Side-chain swaps in a minibinder against a DUF4160 protein

The target was a DUF4160 domain-containing protein from Bacteroidota.

Target sequence: MPTLKIIDSIKVDVYSREHPPPHFHAIYAEYEELIEIETLATYAGSLPRAQRNKVIEWAKTRQYFLMGNFNRLNPGL

Starting binder sequence: VSEEELKKLSPKEQAKEIILDMIDDMVEESDKIGKKLEAKAKKLGSKELLNAKKKIFMKLGVIFTDMIEAVKSQ

Backbone model:
């Protein structure tokens, strides 16, 4: 169950077998950005600005939700 | 989901969307509460409160995901 939310065709995914720092993936068409959960800073990749803004607005009030799912899928971190 | 889009759904899908919206509201509110508890832990200098808050609110995130999946699978 990797996809936690779809925001206007943007997939927000959390995967197993990932390394710290805790992060999620935002996927839109051919774009993918990895975003650190605690800071909401870009870890890798990029999204177009409009899509990134939508993702950040959604994520900034759901950081514990995202962190809980990252830790469930990546235990021992 | 807008109210107009809700009216176009079958009663079963309409109920699912309303419940999913309520779960999303609960996720938002729990996040606000967790951040307030973090601020309180900092004011008190309480590592115990900070650790307890982290542990419980991360578990809540998983519980909310399970609830969302249960509704979607109906």

All structures and effects described here were computed, not measured in an experiment.

The first step combined two swaps in the binder, aspartate 31 to isoleucine and methionine 58 to threonine. Asp31 had rested against the target's Thr61 and Arg62 and hydrogen-bonded to the backbone of Gln63 and Tyr64, while Met58 had touched the target's Met67 and Gly68. Predicted affinity fell sharply, and the variant could not be placed reliably. Either swap could have been responsible.

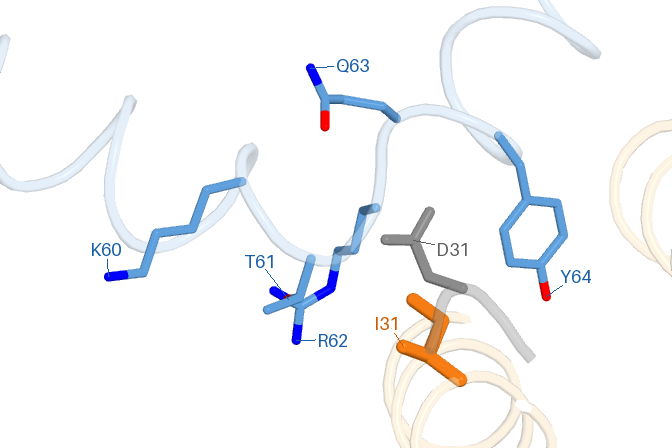
Aspartate 31 (gray) to isoleucine (orange), with target residues Lys60 to Tyr64 in blue. Dashes in these pictures mark polar contacts in a single prediction; a bond that most other predictions lack is treated as absent in the text.

Back on the starting design, the next step changed glutamate 28 to histidine. Glu28 had lain against the target's Thr61 and Arg62, with a hydrogen bond to the first and a salt bridge to the second. This variant was expected to be a weaker binder. Its pose was uncertain, but a mostly neutral histidine would probably be a poor partner for arginine.

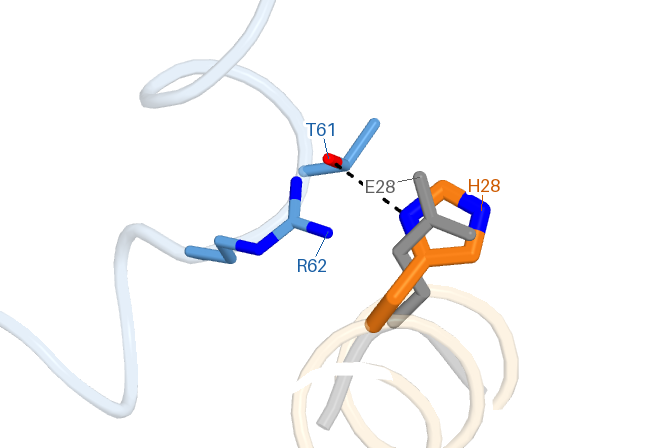
Glutamate 28 to histidine, beside the target's Thr61 and Arg62.

Aspartate 31 to asparagine revisited the residue that bonded to the target's backbone at Gln63 and Tyr64. Predicted affinity fell, and no dependable pose emerged. Asparagine is close to aspartate in size, so the loss suggested that the charged carboxylate, a good acceptor for backbone NH groups, mattered.

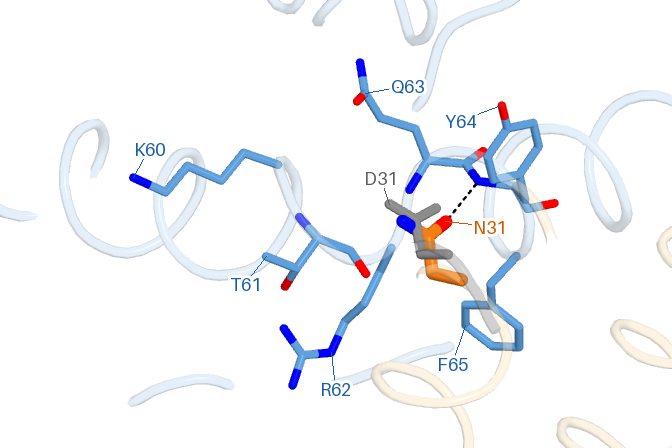
Aspartate 31 to asparagine, with target residues Lys60 to Phe65.

Lysine 54 to arginine altered a position on the binder's third helix that had no consistent contact with the target. Predicted affinity rose substantially, making this the running best. Arg54 lay against the target's Tyr64, which the binder's Lys53 stopped touching, and the binder's Asp66 gained a salt bridge to the target's Arg72. Arginine's flat guanidinium group suits aromatic rings, which may explain part of the gain.

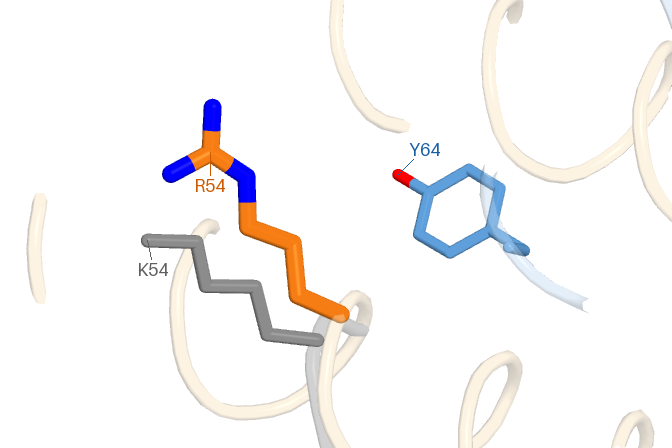
Lysine 54 to arginine, next to the target's Tyr64.

With Arg54 carried forward, aspartate 31 to histidine put a ring in place of the backbone-binding carboxylate. The result was expected to be a much weaker binder. His31 touched only the target's Thr61, and the binder's Lys35 and Glu38 also lost hydrogen bonds. The ring probably could not fit where aspartate had met the backbone.

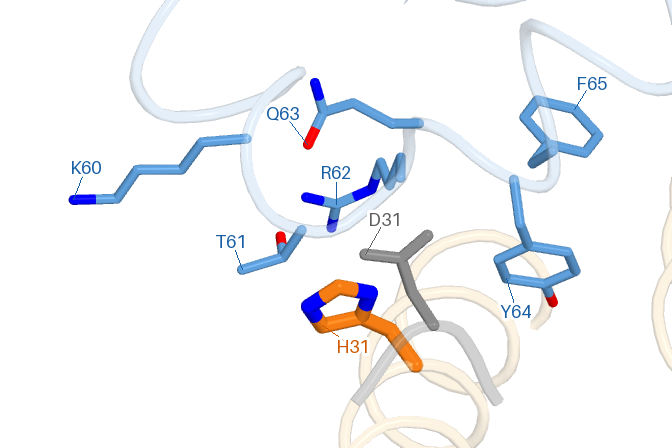
Aspartate 31 to histidine, with target residues Lys60 to Phe65.

Next came lysine 35 to histidine. Lys35 had hydrogen-bonded to the target's Lys60 backbone and to Gln63, which it also leaned on. Predicted affinity dropped. His35 kept a bond to Gln63 and touched the target's Tyr64, but the Lys60 bond was gone, perhaps because histidine lacked the reach.

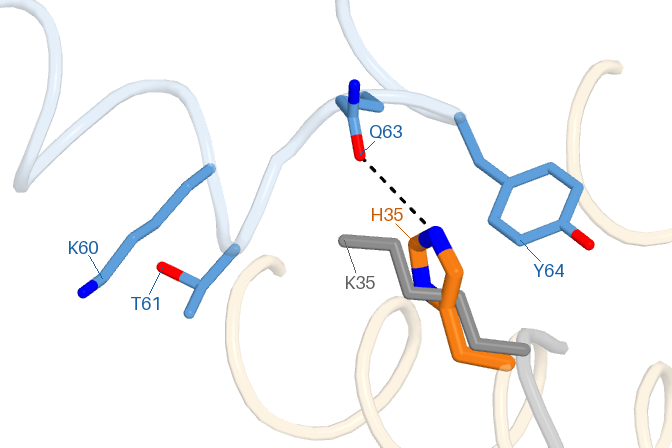
Lysine 35 to histidine, near the target's Lys60, Gln63 and Tyr64.

The binder's lysine 72, which had no regular partner on the target, was then changed to arginine. Predicted affinity rose, and the swap joined the running best. The new arginine hydrogen-bonded to the backbone of the target's Thr3, while the binder's Asp24 gained a salt bridge to the target's Lys5 and a hydrogen bond to its Trp58. The benefit plausibly came from extending the interface toward the target's N-terminus.

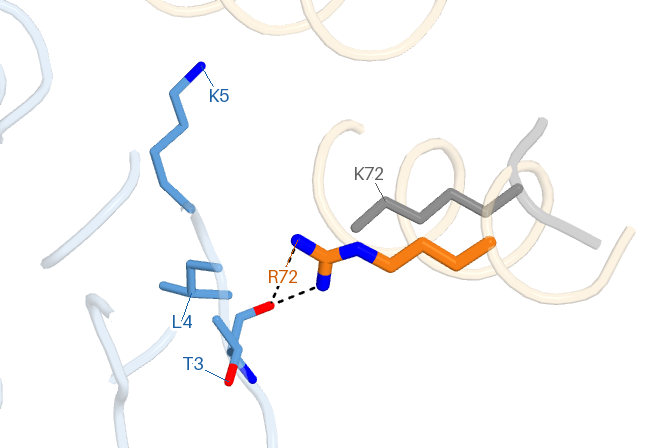
Binder lysine 72 to arginine, beside the target's Thr3, Leu4 and Lys5.

Aspartate 31 to glutamate kept the charge facing the target's Gln63 and Tyr64 backbone but added a carbon. Predicted affinity fell steeply. Glu31 still bonded to that backbone, yet the binder's Lys35 lost its bond to Gln63 and its Arg54 came away from Tyr64. The longer side chain may have held on at the expense of the surrounding fit.

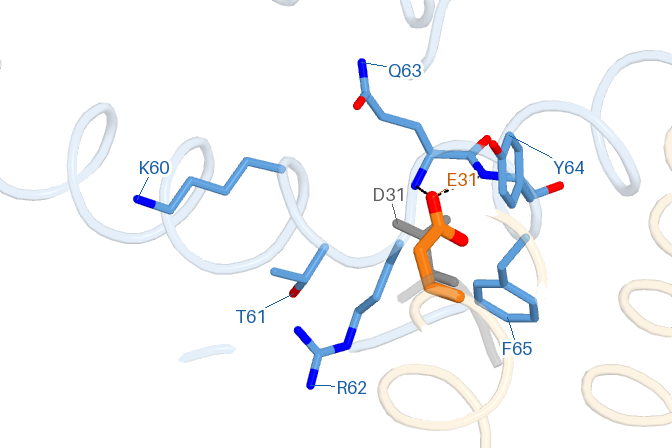
Aspartate 31 to glutamate, with target residues Lys60 to Phe65.

Valine 27 to alanine trimmed a side chain that had sat against the target's Arg62 and Phe65. Predicted affinity was essentially unchanged, so valine stayed. Ala27 still touched Phe65, although the binder's Glu28 lost hold of the target's Thr61. Apparently the missing contacts contributed little.

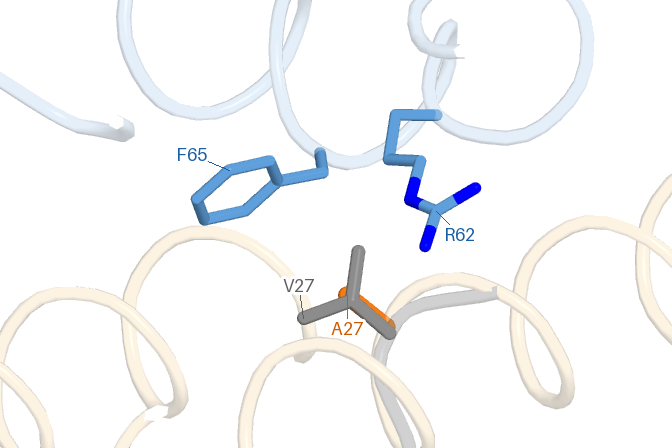
Valine 27 to alanine, by the target's Arg62 and Phe65.

Aspartate 31 to isoleucine then returned as a single swap, again replacing the group bonded to the target's backbone. The design was expected to be a far weaker binder, and it had no trustworthy pose. Isoleucine was thus damaging without any change at binder position 58, probably because its side chain cannot form hydrogen bonds.

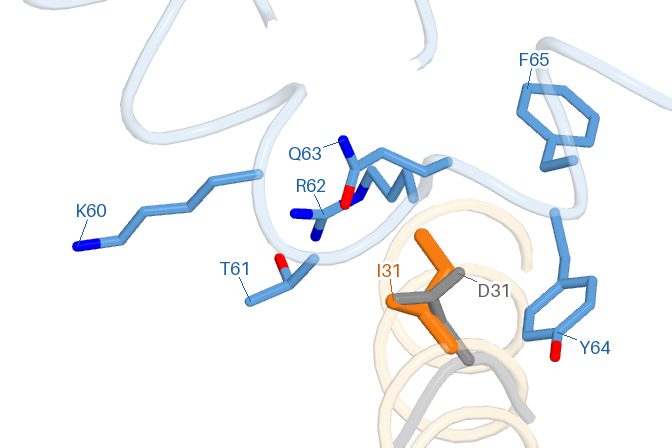
Aspartate 31 to isoleucine, overlaid on the earlier design's pose, with target residues Lys60 to Phe65.

Glutamate 28 to lysine reversed the charge of the residue that engaged the target's Thr61 and Arg62. Predicted affinity went down. Lys28 still touched Arg62, but without the salt bridge or the Thr61 contacts. Together with the histidine result, this pointed to a preference for negative charge beside that arginine.

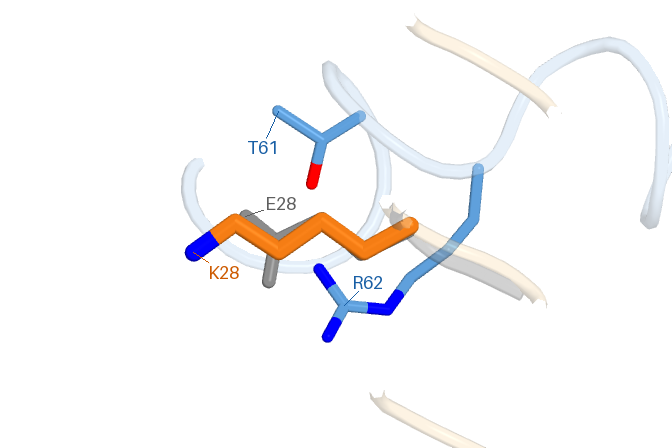
Glutamate 28 to lysine, beside the target's Thr61 and Arg62.

Glycine 34 to arginine added a long side chain where the binder had only grazed the target's Tyr64. A weaker binder was predicted. Arg34 settled against Tyr64, but the binder's Asp31, one helical turn away, lost its bonds to the target's backbone. The added bulk seemed to displace contacts worth more than those it made.

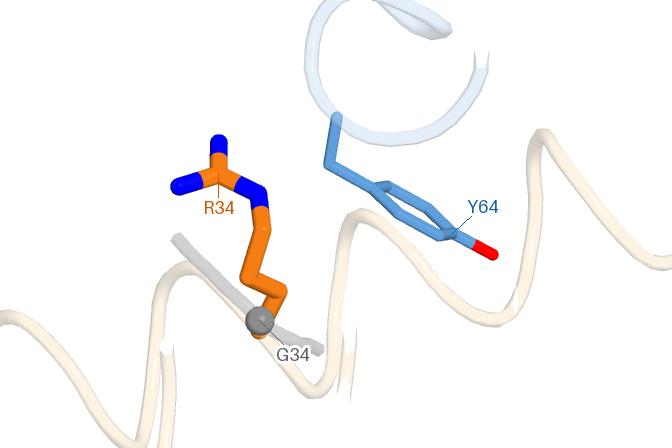
Glycine 34 to arginine, next to the target's Tyr64.

Lysine 35 to tyrosine offered another replacement for the residue bonded to the target's Lys60 and Gln63. Predicted affinity held about level, and the running best kept lysine. Tyr35 preserved those bonds and added contacts from the target's Thr61 through Tyr64, with no evident benefit. Unlike histidine, it reached the Lys60 backbone, which may be why it was tolerated.

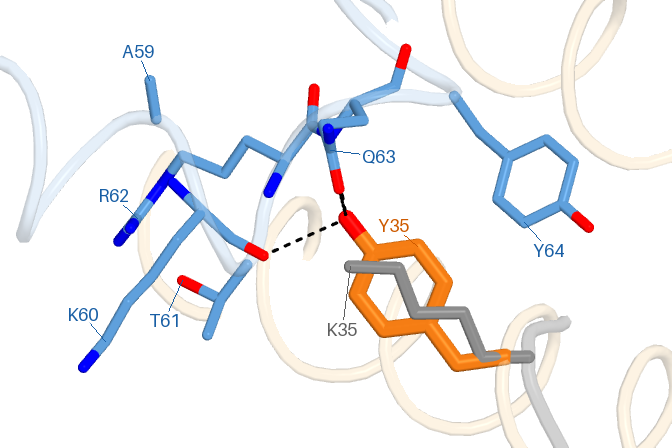
Lysine 35 to tyrosine, with target residues Ala59 to Tyr64.

The following step paired valine 27 to phenylalanine with lysine 35 to threonine. Val27 had touched the target's Arg62 and Phe65, and Lys35 had bonded to its Lys60 and Gln63. There was a large fall in predicted affinity, and the binding pose was unresolved. Phenylalanine may have crowded the interface, or threonine may have been too short, but neither was tested alone.

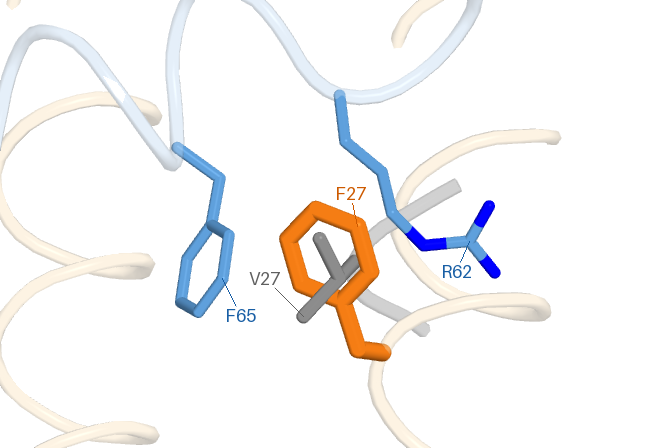
Valine 27 to phenylalanine, by the target's Arg62 and Phe65.

Another step combined valine 1 to methionine with glycine 61 to alanine. Val1 had made no lasting contact, while Gly61 had a backbone hydrogen bond to the target's Asn69 that came and went between variants. Predicted affinity rose, and both swaps were kept. Ala61 nestled against the target's Phe65 and Gly68, and the binder's Lys53 took over from Arg54 on the target's Tyr64. Since the binder's Met1 found no steady partner, alanine's added methyl was the likelier cause, though the pairing left that unproven.

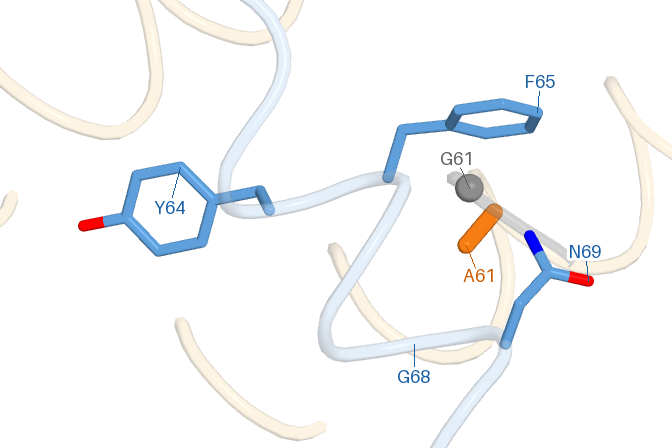
Glycine 61 to alanine, among the target's Tyr64, Phe65, Gly68 and Asn69.

Lysine 53 to isoleucine replaced a residue that now lay against the target's Tyr64 and hydrogen-bonded to it. The variant was expected to be a stronger binder and became the running best. Ile53 hardly reached Tyr64, so its own contacts did not explain the gain. The effect may have been indirect, as the binder's Lys35, Glu38 and Thr65 gained close contact with the target's Gln63, Tyr64 and Asn69, respectively.

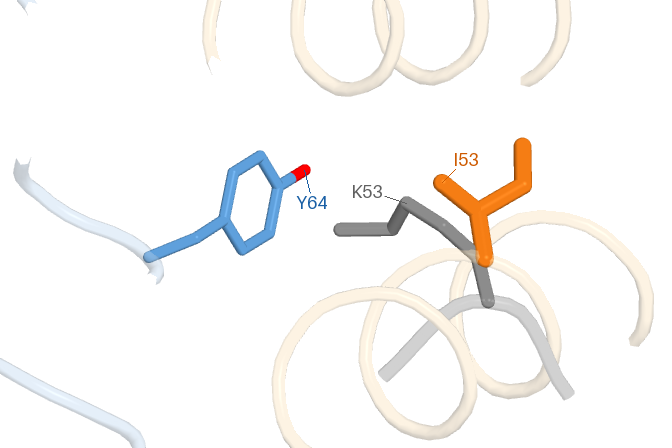
Lysine 53 to isoleucine, near the target's Tyr64.

That design was the best overall, carrying Met1, Ile53, Arg54, Ala61 and Arg72. Its interface was modelled with confidence, and its predicted affinity was far above that of the start.

Final binder sequence: MSEEELKKLSPKEQAKEIILDMIDDMVEESDKIGKKLEAKAKKLGSKELLNAIRKIFMKLAVIFTDMIEAVRSQ

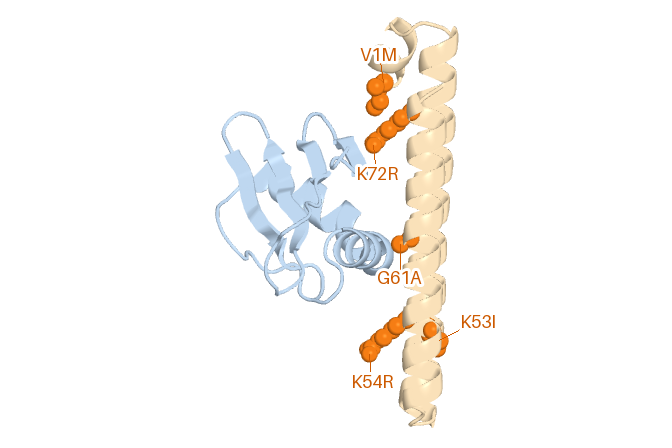
The whole final complex, with the target in pale blue, the binder in pale orange and the side chains that differ from the start as orange spheres.

The predictions favored a largely polar second helix on the binder, anchored by Asp31 against the target's Gln63 and Tyr64 backbone. They also favored an acid at binder position 28 for the target's Arg62, and a side chain at 35, lysine or tyrosine, long enough to bond to the target's Lys60 backbone. Small residues suited position 27, and glycine was preferred to arginine at 34.

On the third helix, the predictions favored arginine at 54 and 72, isoleucine over lysine at 53, and probably alanine at 61. The binder's Phe57, Met58, Phe64 and Ile68 supplied hydrophobic cover for the target's Tyr64, Phe65, Met67 and Gly68, though none was tested alone. The changes to avoid were replacing Asp31, even with a close relative, removing the negative charge at 28, shortening the reach at 35, and adding bulk at 34.